# Substitutions in an antibody Fv designed against a bacterial toxin

Target toxin: MPAITLRPLAITDLAEIWNYIADDSEQRADGFIDLLDRKINTLARRPNIGRIRDELAEGLRSFPVDRYIIFYRSIQKGIEIVRVLHGARDINTVFNEDY

Starting Fv: VH: QVQLVQSGAEVKKPGASVKVSCKGSGYLSFLSAIHWVRQAPGQRLEWIGEIIIQNLETKYNQKFKGRVTLTVDISASTAYMELSSLRSEDTAVYYCARSDVIRGPYRPFDIWGQGTLVTVSS VL: DVVMTQSPLSLPVTPGEPASISCRSSQSLVSSRGRSALNWYLQKPGQSPQLLIYGASKRFSGVPDRFSGSGSGTDFTLKISRVEAEDVGVYYCMQSLEFPYTFGQGTKVEIK

Predicted starting complex, target first:
Amino acid sequence: MPAITLRPLAITDLAEIWNYIADDSEQRADGFIDLLDRKINTLARRPNIGRIRDELAEGLRSFPVDRYIIFYRSIQKGIEIVRVLHGARDINTVFNEDY
Amino acid sequence: QVQLVQSGAEVKKPGASVKVSCKGSGYLSFLSAIHWVRQAPGQRLEWIGEIIIQNLETKYNQKFKGRVTLTVDISASTAYMELSSLRSEDTAVYYCARSDVIRGPYRPFDIWGQGTLVTVSS
Amino acid sequence: DVVMTQSPLSLPVTPGEPASISCRSSQSLVSSRGRSALNWYLQKPGQSPQLLIYGASKRFSGVPDRFSGSGSGTDFTLKISRVEAEDVGVYYCMQSLEFPYTFGQGTKVEIK
Repeated sequence: MPAITLRPLAITDLAEIWNYIADDSEQRADGFIDLLDRKINTLARRPNIGRIRDELAEGLRSFPVDRYIIFYRSIQKGIEIVRVLHGARDINTVFNEDY
Repeated sequence: QVQLVQSGAEVKKPGASVKVSCKGSGYLSFLSAIHWVRQAPGQRLEWIGEIIIQNLETKYNQKFKGRVTLTVDISASTAYMELSSLRSEDTAVYYCARSDVIRGPYRPFDIWGQGTLVTVSS
Repeated sequence: DVVMTQSPLSLPVTPGEPASISCRSSQSLVSSRGRSALNWYLQKPGQSPQLLIYGASKRFSGVPDRFSGSGSGTDFTLKISRVEAEDVGVYYCMQSLEFPYTFGQGTKVEIK
């Protein structure tokens, strides 16, 4: 099985996504997290299908799922999930907050 | 489909350590935490701690502070609980169990290992 | 630590009868978003515990509909509408709102 590692902020991102959807419907929230789980597993097996995003960070790739974007990197025999962000977010600001 | 399979029973002397393994087979979501729970004879279930598989963050019941260490070998899909400085009251069945880490505060333990009897006797 | 108190501790039943188990917590189990962090498990003789109910009232996949959970805040109830022979064992409530997670004493359900 390819390895899947999540950064702490990616875990927080997923929990916030669940909470946001669950305020309306926990069933829909569970379903969306299950979808994300399946997509992340697909990325672990096929890490090159995401769009190259070297402009944001070296080695970064992105993969859209509904209104969200999975940001990840290849690692030895797997992937690292960096963030999972709503597509309306200012992505450049998120990845350029170094002060 | 997902099963948690634990290592076999152990007999230990007071003051020794024990390391129990918990191997996941089948598909285990990367959004999982592994919990450790024990049940001494005639006693209620007692939560020992958790480890988040994907980032190795741990939480421990303070009752076991300094004596318990939780680890994961991600490549082997195996979690470990090591309990040191064993006493006779540590005699119990030790379970591993899985929950997800995302879906609100629920933390239901939806998959349990078969249990590992640890006997501490002089 | 949050104290979980179950009653009764022993519950002999006749098959086909309803059963009801109470679980009380020393503090509210309602999260900041209004969700109850209360789960129910059954430990059948010689087996590991198995999940029945989570979030106070949500039936886990594969659990028969004769099992239902209710309650909020500090008072929770598990009901079995018609007890069957396979339902014997020890029932535990567990809170997962605050560390350390804590269980009730257990309620032993047995056929009389």

The site comprised a strand near the toxin's N-terminus and an adjoining helical surface. In the starting model, heavy CDR-H1 covered toxin Ile4, Leu6, Asp37, Ile40 and Asn41, while CDR-H3 lay across a hydrophobic patch formed by toxin Leu14, Ala15, Trp18 and Ile33. Basic side chains from both antibody chains met an acidic rim of toxin Asp23, Glu26, Asp30 and Asp34.

All structures and outcomes came from computational prediction, and none was confirmed by experiment. Each mutant was made from, and compared with, the best design up to that point, termed the template. Antibody residues are labeled heavy or light and numbered sequentially along each chain.

## The CDR-L1 and CDR-H1 flanks

Light Arg33His, in CDR-L1, left the calculated ranking essentially unchanged and was not retained. Histidine rested against toxin Asn19 as arginine had, suggesting that either polar side chain could supply this contact.

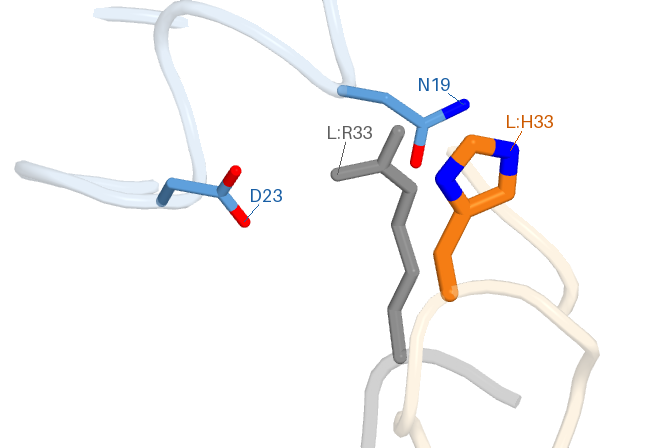
Light Arg33His is shown with the old side chain in gray, the new one in orange, and toxin Asn19 and Asp23 in blue. The close-ups each come from a single predicted structure, whose polar contacts are dashed; a bond that most other predictions lack is treated as absent in the text.

Heavy Phe30Ile, in CDR-H1, was favored by the calculation and entered the template. Phenylalanine had packed against toxin Ile4, Leu6, Asp37 and Ile40, and the smaller isoleucine kept all of these except Ile4. Both side chains suit a largely hydrophobic surface, and the contacts did not explain the gain.

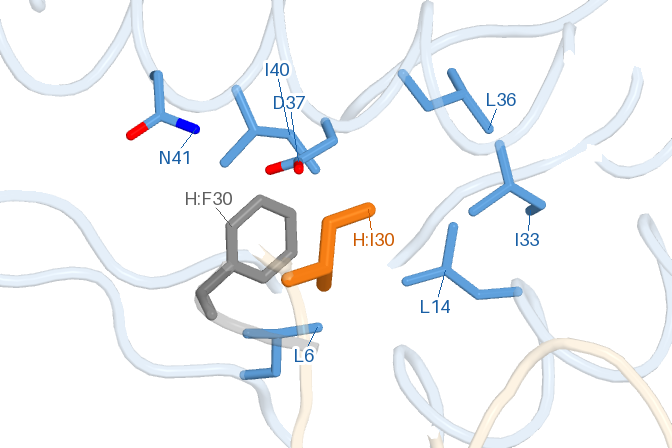
Heavy Phe30Ile is shown among toxin residues including Leu6, Asp37 and Ile40.

## CDR-H3 beside toxin Trp18 and Asp34

The calculation strongly disfavored heavy Arg103Leu. In the template, this arginine lay against toxin Trp18 and Ile33 and formed a salt bridge with Asp34. Leucine offers hydrocarbon surface but no charge, and the mutant could not be placed reliably on the toxin.

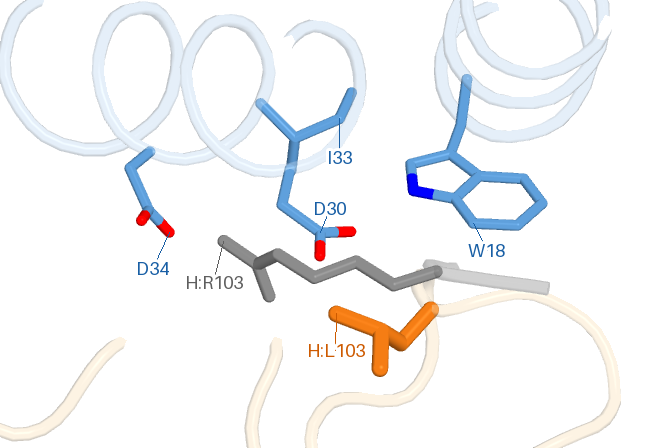
Heavy Arg103Leu is shown beside toxin Trp18, Asp30, Ile33 and Asp34.

Heavy Arg103Tyr was also disfavored by a wide margin. No dependable complex emerged, so new contacts could not be assigned. Tyrosine can pack and donate a hydrogen bond, but its neutral ring was probably a poor replacement for a flexible cation beside toxin Asp34.

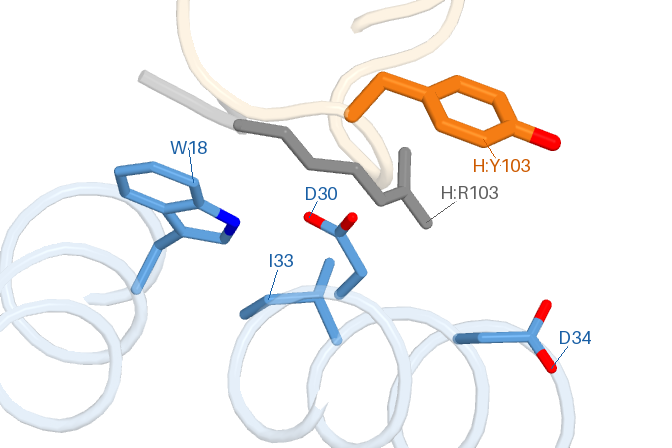
Toxin Trp18, Asp30, Ile33 and Asp34 are drawn around heavy Arg103Tyr.

Heavy Arg103Phe/light Phe60Leu was strongly disfavored by the calculation. The arginine that paired with toxin Asp34 was again absent, and the binding orientation was uncertain. Light Phe60, in CDR-L2, had made no consistent contact with the toxin, which pointed toward the heavy substitution, although the two were not separated.

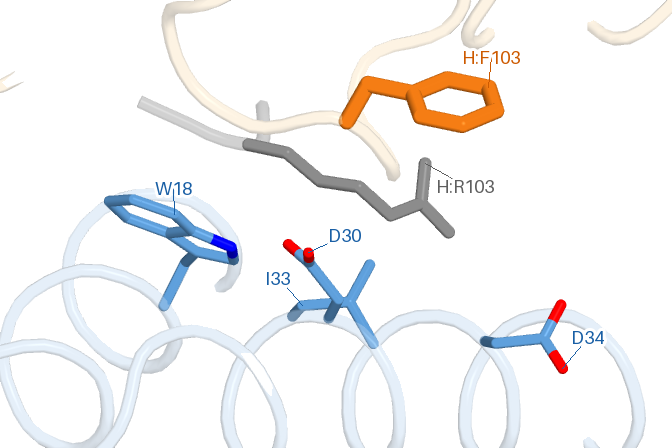
Heavy Arg103Phe appears with toxin Trp18, Asp30, Ile33 and Asp34.

## The toxin strand and the hydrophobic patch

Heavy Gln54Tyr, in CDR-H2, was disfavored. Glutamine had only grazed toxin Ile4 and Thr5, whereas tyrosine packed against Leu6 and Ile11. Heavy Arg103 gained contact with toxin Asp30, but heavy Ile30 left toxin Ile40 and light Arg33 lost a salt bridge with toxin Asp23. Accommodating a bulky ring beside the strand may have cost more elsewhere than it returned locally.

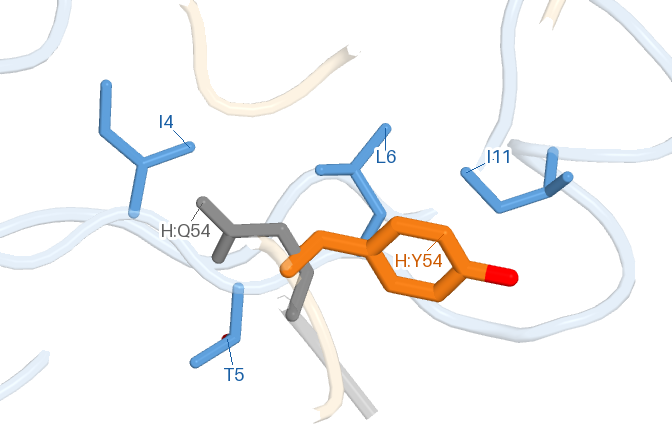
Heavy Gln54Tyr is shown with toxin Ile4, Thr5, Leu6 and Ile11.

For heavy Ile102Val/Arg103Met, the calculation was strongly unfavorable. Heavy Ile102 had covered toxin Leu14, Ala15 and Ile33, next to the arginine's salt bridge with Asp34. The mutant trimmed one side chain and removed the charge of the other, and it gave no trustworthy placement from which to apportion the loss.

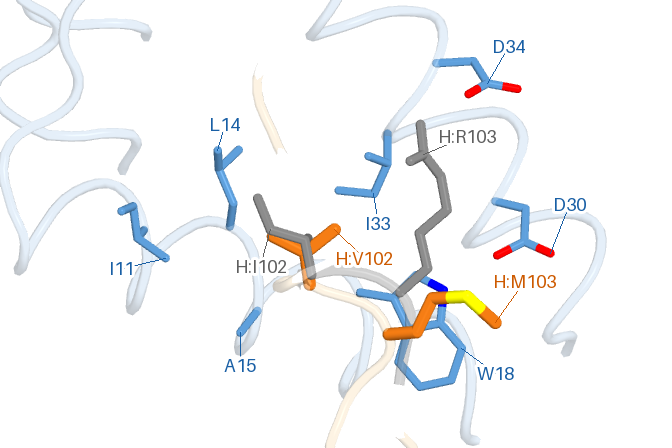
Heavy Ile102Val/Arg103Met is shown against toxin residues including Leu14, Ala15, Trp18, Ile33 and Asp34.

## The light chain at the acidic rim

Heavy Gly104Phe/light Arg35Asn was heavily disfavored. The glycine had sat at the edge of toxin Trp18. Light Arg35, in CDR-L1, had packed against that same tryptophan, hydrogen-bonded to the backbone of toxin Ala22 and formed salt bridges with Asp23 and Glu26. The mutant's position on the toxin was unresolved, and either added bulk or lost charge could have been responsible.

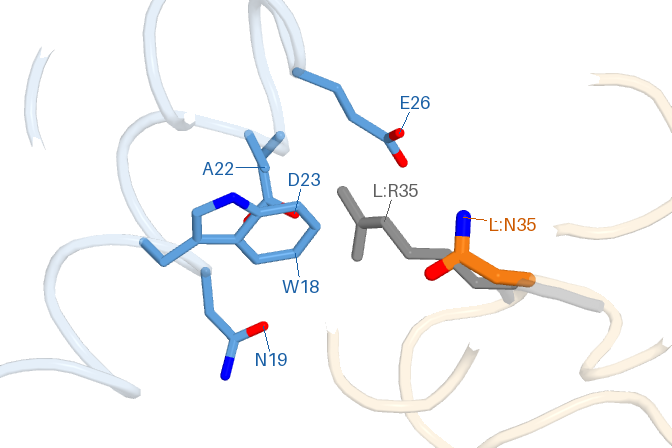
Light Arg35Asn is overlaid on the earlier design's pose, with toxin Trp18, Asn19, Ala22, Asp23 and Glu26.

The calculation strongly disfavored light Arg35Phe as a single substitution. A phenyl ring could in principle lie against toxin Trp18, but it can neither donate a hydrogen bond to Ala22 nor pair with Asp23 and Glu26. No reliable binding mode was predicted, consistent with a need for those polar interactions.

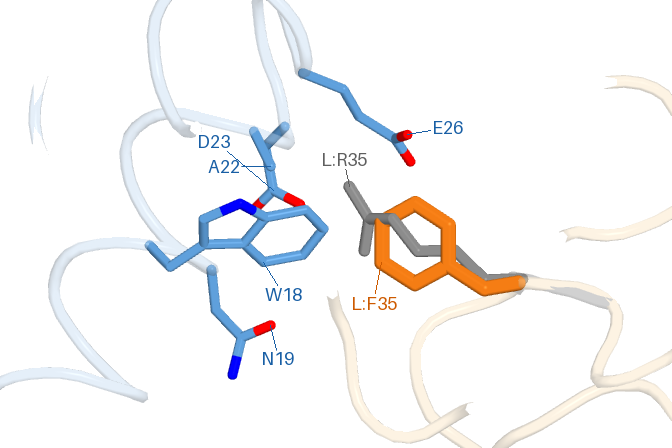
Light Arg35Phe is superimposed on the earlier design's pose near toxin Trp18, Ala22, Asp23 and Glu26.

Light Arg35Tyr was likewise strongly disfavored. The Fv shifted on the toxin, and tyrosine held none of the arginine's contacts. Light Arg33 also parted from toxin Asn19 and Asp23, and heavy Ile30 from toxin Ile40, suggesting that light Arg35 helped to position both chains.

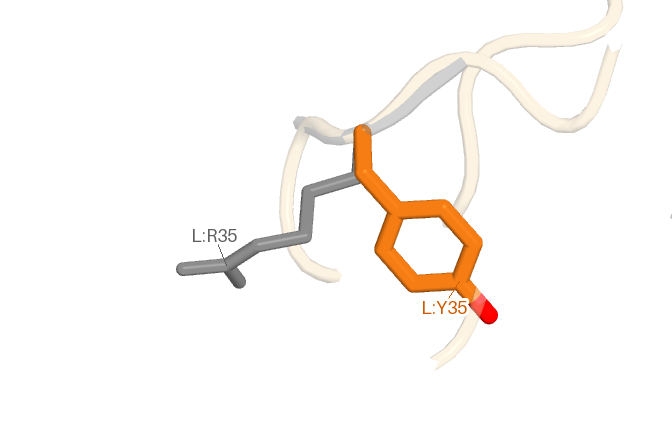
Light Arg35Tyr is shown with the old binder laid onto the new pose and no toxin residue close enough to draw.

Heavy Ile102Val/light Lys58Tyr was disfavored by the calculation. Valine preserved the packing against toxin Leu14, Ala15 and Ile33. In CDR-L2, however, the lysine's salt bridge with toxin Glu26 gave way to a glancing tyrosine contact. The lost ion pair was the likelier cause, though neither substitution was tested alone.

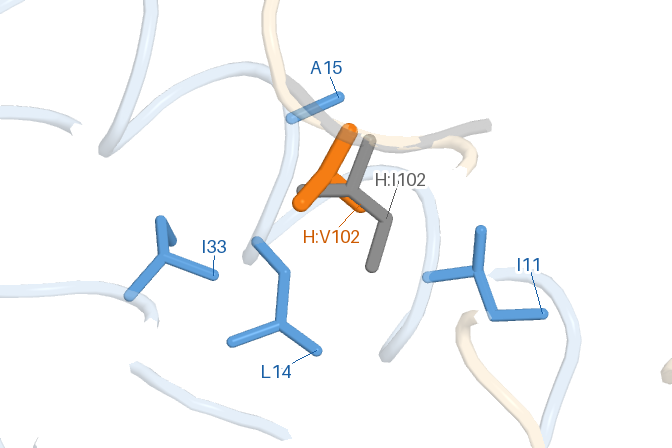
Heavy Ile102Val is drawn with toxin Ile11, Leu14, Ala15 and Ile33.

The calculation also disfavored light Arg33Leu. Leucine still touched toxin Asn19 but could not form the salt bridge that arginine made with Asp23 in this template. Since histidine had been tolerated earlier, the penalty may have reflected a nonpolar group on a polar surface more than the loss of charge itself.

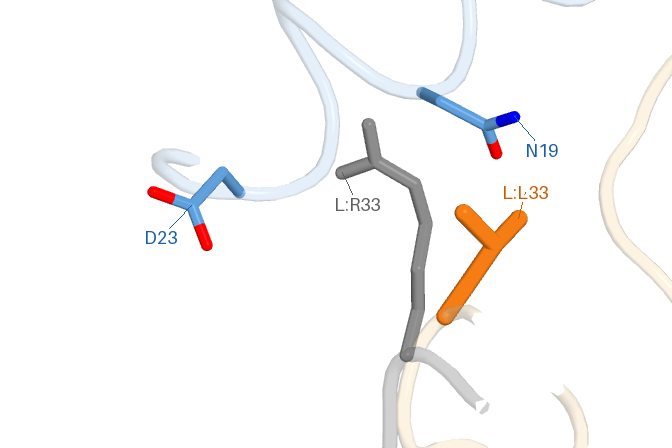
Light Arg33Leu appears beside toxin Asn19 and Asp23.

## Around toxin Trp18

Heavy Leu28Asn/Arg103Met was disfavored. Methionine stayed against toxin Trp18 but lacked the arginine's contacts with Ile33 and Asp34. Asparagine brushed toxin Met1, Asp37 and Asn41, where leucine had made no lasting contact, and heavy Ile30 lost toxin Leu6. The penalty was smaller than for heavy Ile102Val/Arg103Met, suggesting that the accompanying substitution also mattered.

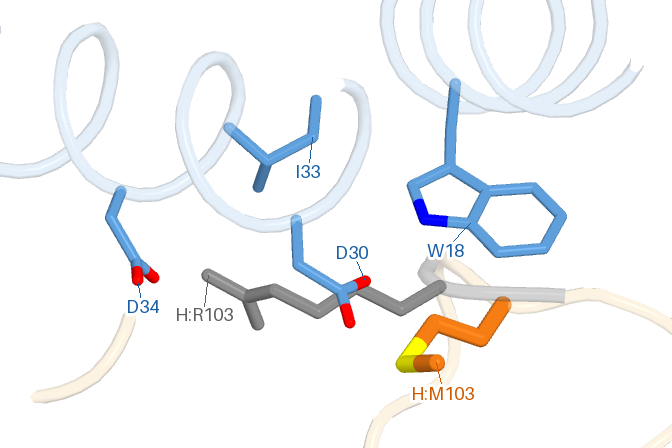
Heavy Arg103Met is shown with toxin Trp18, Asp30, Ile33 and Asp34.

Heavy Arg103Asp/light Arg35Tyr was sharply disfavored by the calculation. Both arginines that had flanked toxin Trp18 were removed with their salt bridges, and the complex could not be modeled with confidence. Light Arg35Tyr had been very costly alone, and an aspartate near toxin Asp30 and Asp34 would be expected to add repulsion.

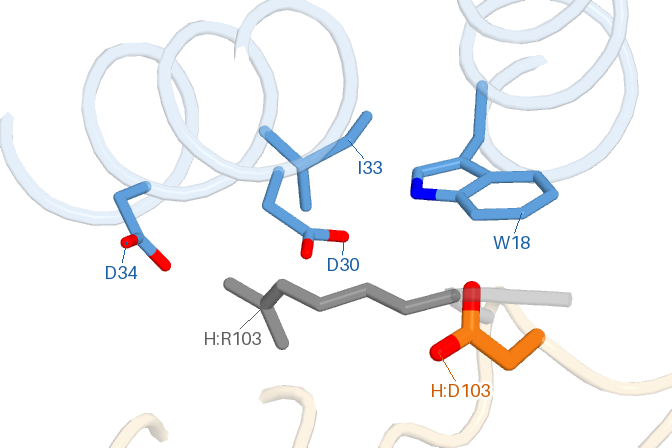
Toxin Trp18, Asp30, Ile33 and Asp34 are shown around heavy Arg103Asp.

The calculation disfavored heavy Gly104Val. Glycine had made marginal contact with toxin Trp18, and valine found no stable partner. Hydrogen bonds appeared from heavy Gln54 to the toxin Leu6 backbone and from light Tyr54 to toxin Glu26. However, heavy Tyr106 lost both its packing and its hydrogen bond with that glutamate, and heavy Ile30 left toxin Ile40. A branched residue may have disturbed a CDR-H3 conformation that glycine allowed.

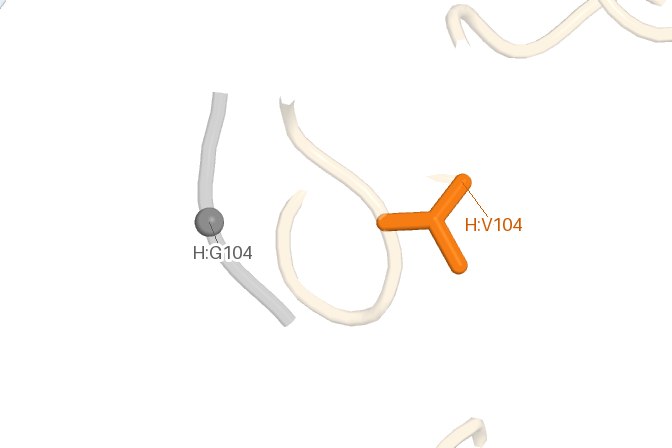
Heavy Gly104Val is shown with the old binder superimposed on the new pose and no toxin residue within drawing range.

## CDR-H2 and the other contact loops

Heavy Gln54Gly was favored by the calculation and joined heavy Ile30 in the template. The glutamine's faint contacts with toxin Ile4 and Thr5 were replaced by a main-chain hydrogen bond to the backbone of Leu6, and heavy Leu31 gained packing against toxin Asp37. Removing the side chain probably let the loop approach the strand, a reading consistent with the penalty for tyrosine.

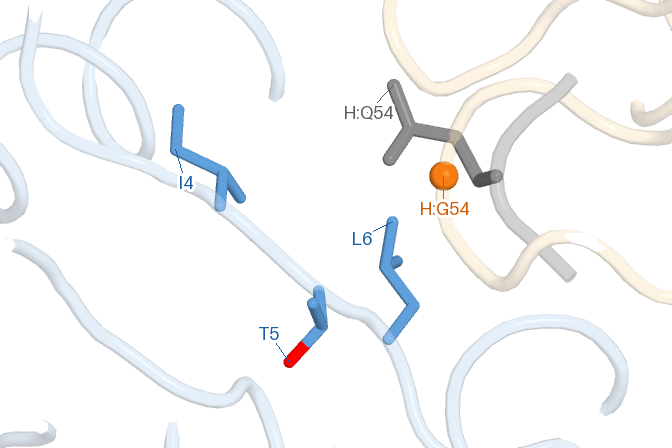
Heavy Gln54Gly is drawn beside toxin Ile4, Thr5 and Leu6.

Light Arg33His, repeated on this template, was neither favored nor disfavored and was not kept. Histidine retained toxin Asn19 but gave up the salt bridge with Asp23. Heavy Ile102 gained contact with toxin Ile11, while heavy Ser29 lost its hydrogen bond to toxin Asp37 and heavy Arg103 its salt bridge with toxin Asp30. The charge at light position 33 thus appeared dispensable when the replacement was polar.

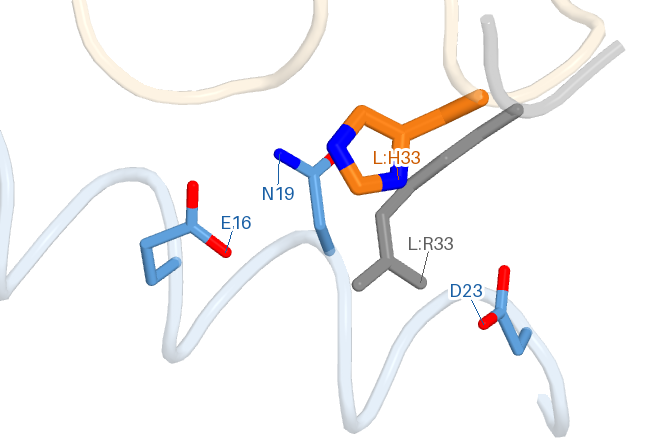
Light Arg33His is shown with toxin Glu16, Asn19 and Asp23.

Heavy Ile30Phe/Ile102Val was favored and became the template. Heavy Ile30 had by then touched only toxin Ile4 and Leu6, and the restored phenylalanine also reached Asp37 and Ile40. Valine kept toxin Leu14 and Ile33 and added Ala15, while heavy Leu31 lost toxin Asp37. Neither substitution could be credited separately. Because isoleucine had earlier been preferred at heavy position 30, the best fit there may depend on the neighboring loops.

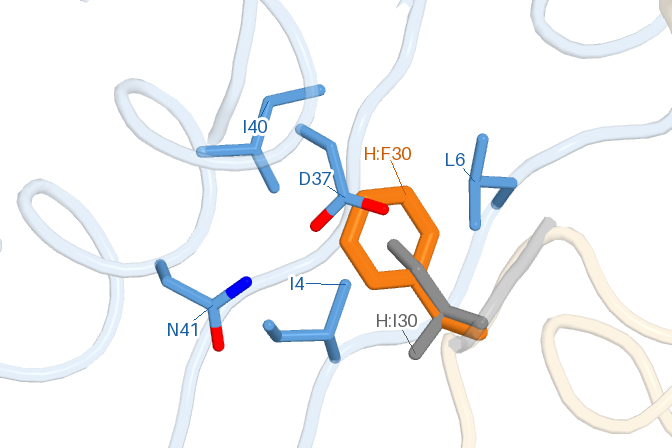
Heavy Ile30Phe is shown among toxin Ile4, Leu6, Asp37, Ile40 and Asn41.

## The interface as a whole

The best design of the series differed from the start by heavy Gln54Gly/Ile102Val. The calculation strongly favored it over the starting Fv, and its interface was predicted with confidence.

Final Fv: VH: QVQLVQSGAEVKKPGASVKVSCKGSGYLSFLSAIHWVRQAPGQRLEWIGEIIIGNLETKYNQKFKGRVTLTVDISASTAYMELSSLRSEDTAVYYCARSDVVRGPYRPFDIWGQGTLVTVSS VL: DVVMTQSPLSLPVTPGEPASISCRSSQSLVSSRGRSALNWYLQKPGQSPQLLIYGASKRFSGVPDRFSGSGSGTDFTLKISRVEAEDVGVYYCMQSLEFPYTFGQGTKVEIK

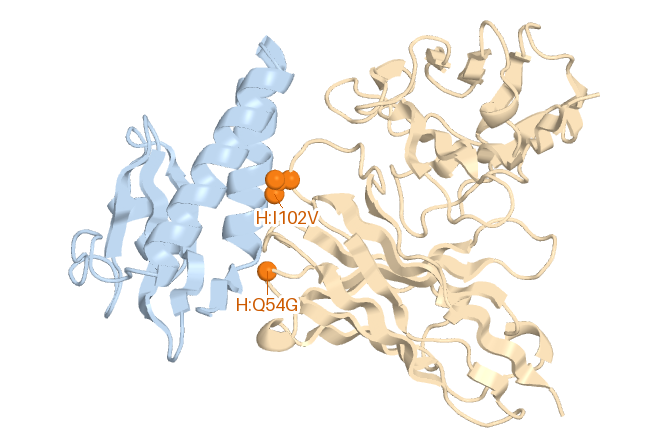
The final complex is shown with the toxin in pale blue, the Fv in pale orange and the side chains that differ from the start as orange spheres.

The predictions favored a binder that covered the toxin's hydrophobic patch while pairing with its acidic rim. Heavy Arg103 and light Arg35 were the clearest requirements. Both packed against toxin Trp18, the former reaching Asp30 and Asp34 and the latter Asp23 and Glu26. Light Lys58 and heavy Tyr106 also engaged toxin Glu26, and light position 33 accepted arginine or histidine. Hydrophobic side chains suited heavy position 30, against toxin Leu6 and Ile40, and heavy position 102, against toxin Leu14 and Ile33. Heavy Tyr27 and Ser29 hydrogen-bonded to toxin Asp37 but were never varied.

Glycine was preferred at heavy position 54, where the backbone met the toxin strand, and at heavy position 104, beside toxin Trp18. The predictions argued against bulk at either glycine, against leucine at light position 33 and, above all, against exchanging heavy Arg103 or light Arg35 for a neutral or acidic residue.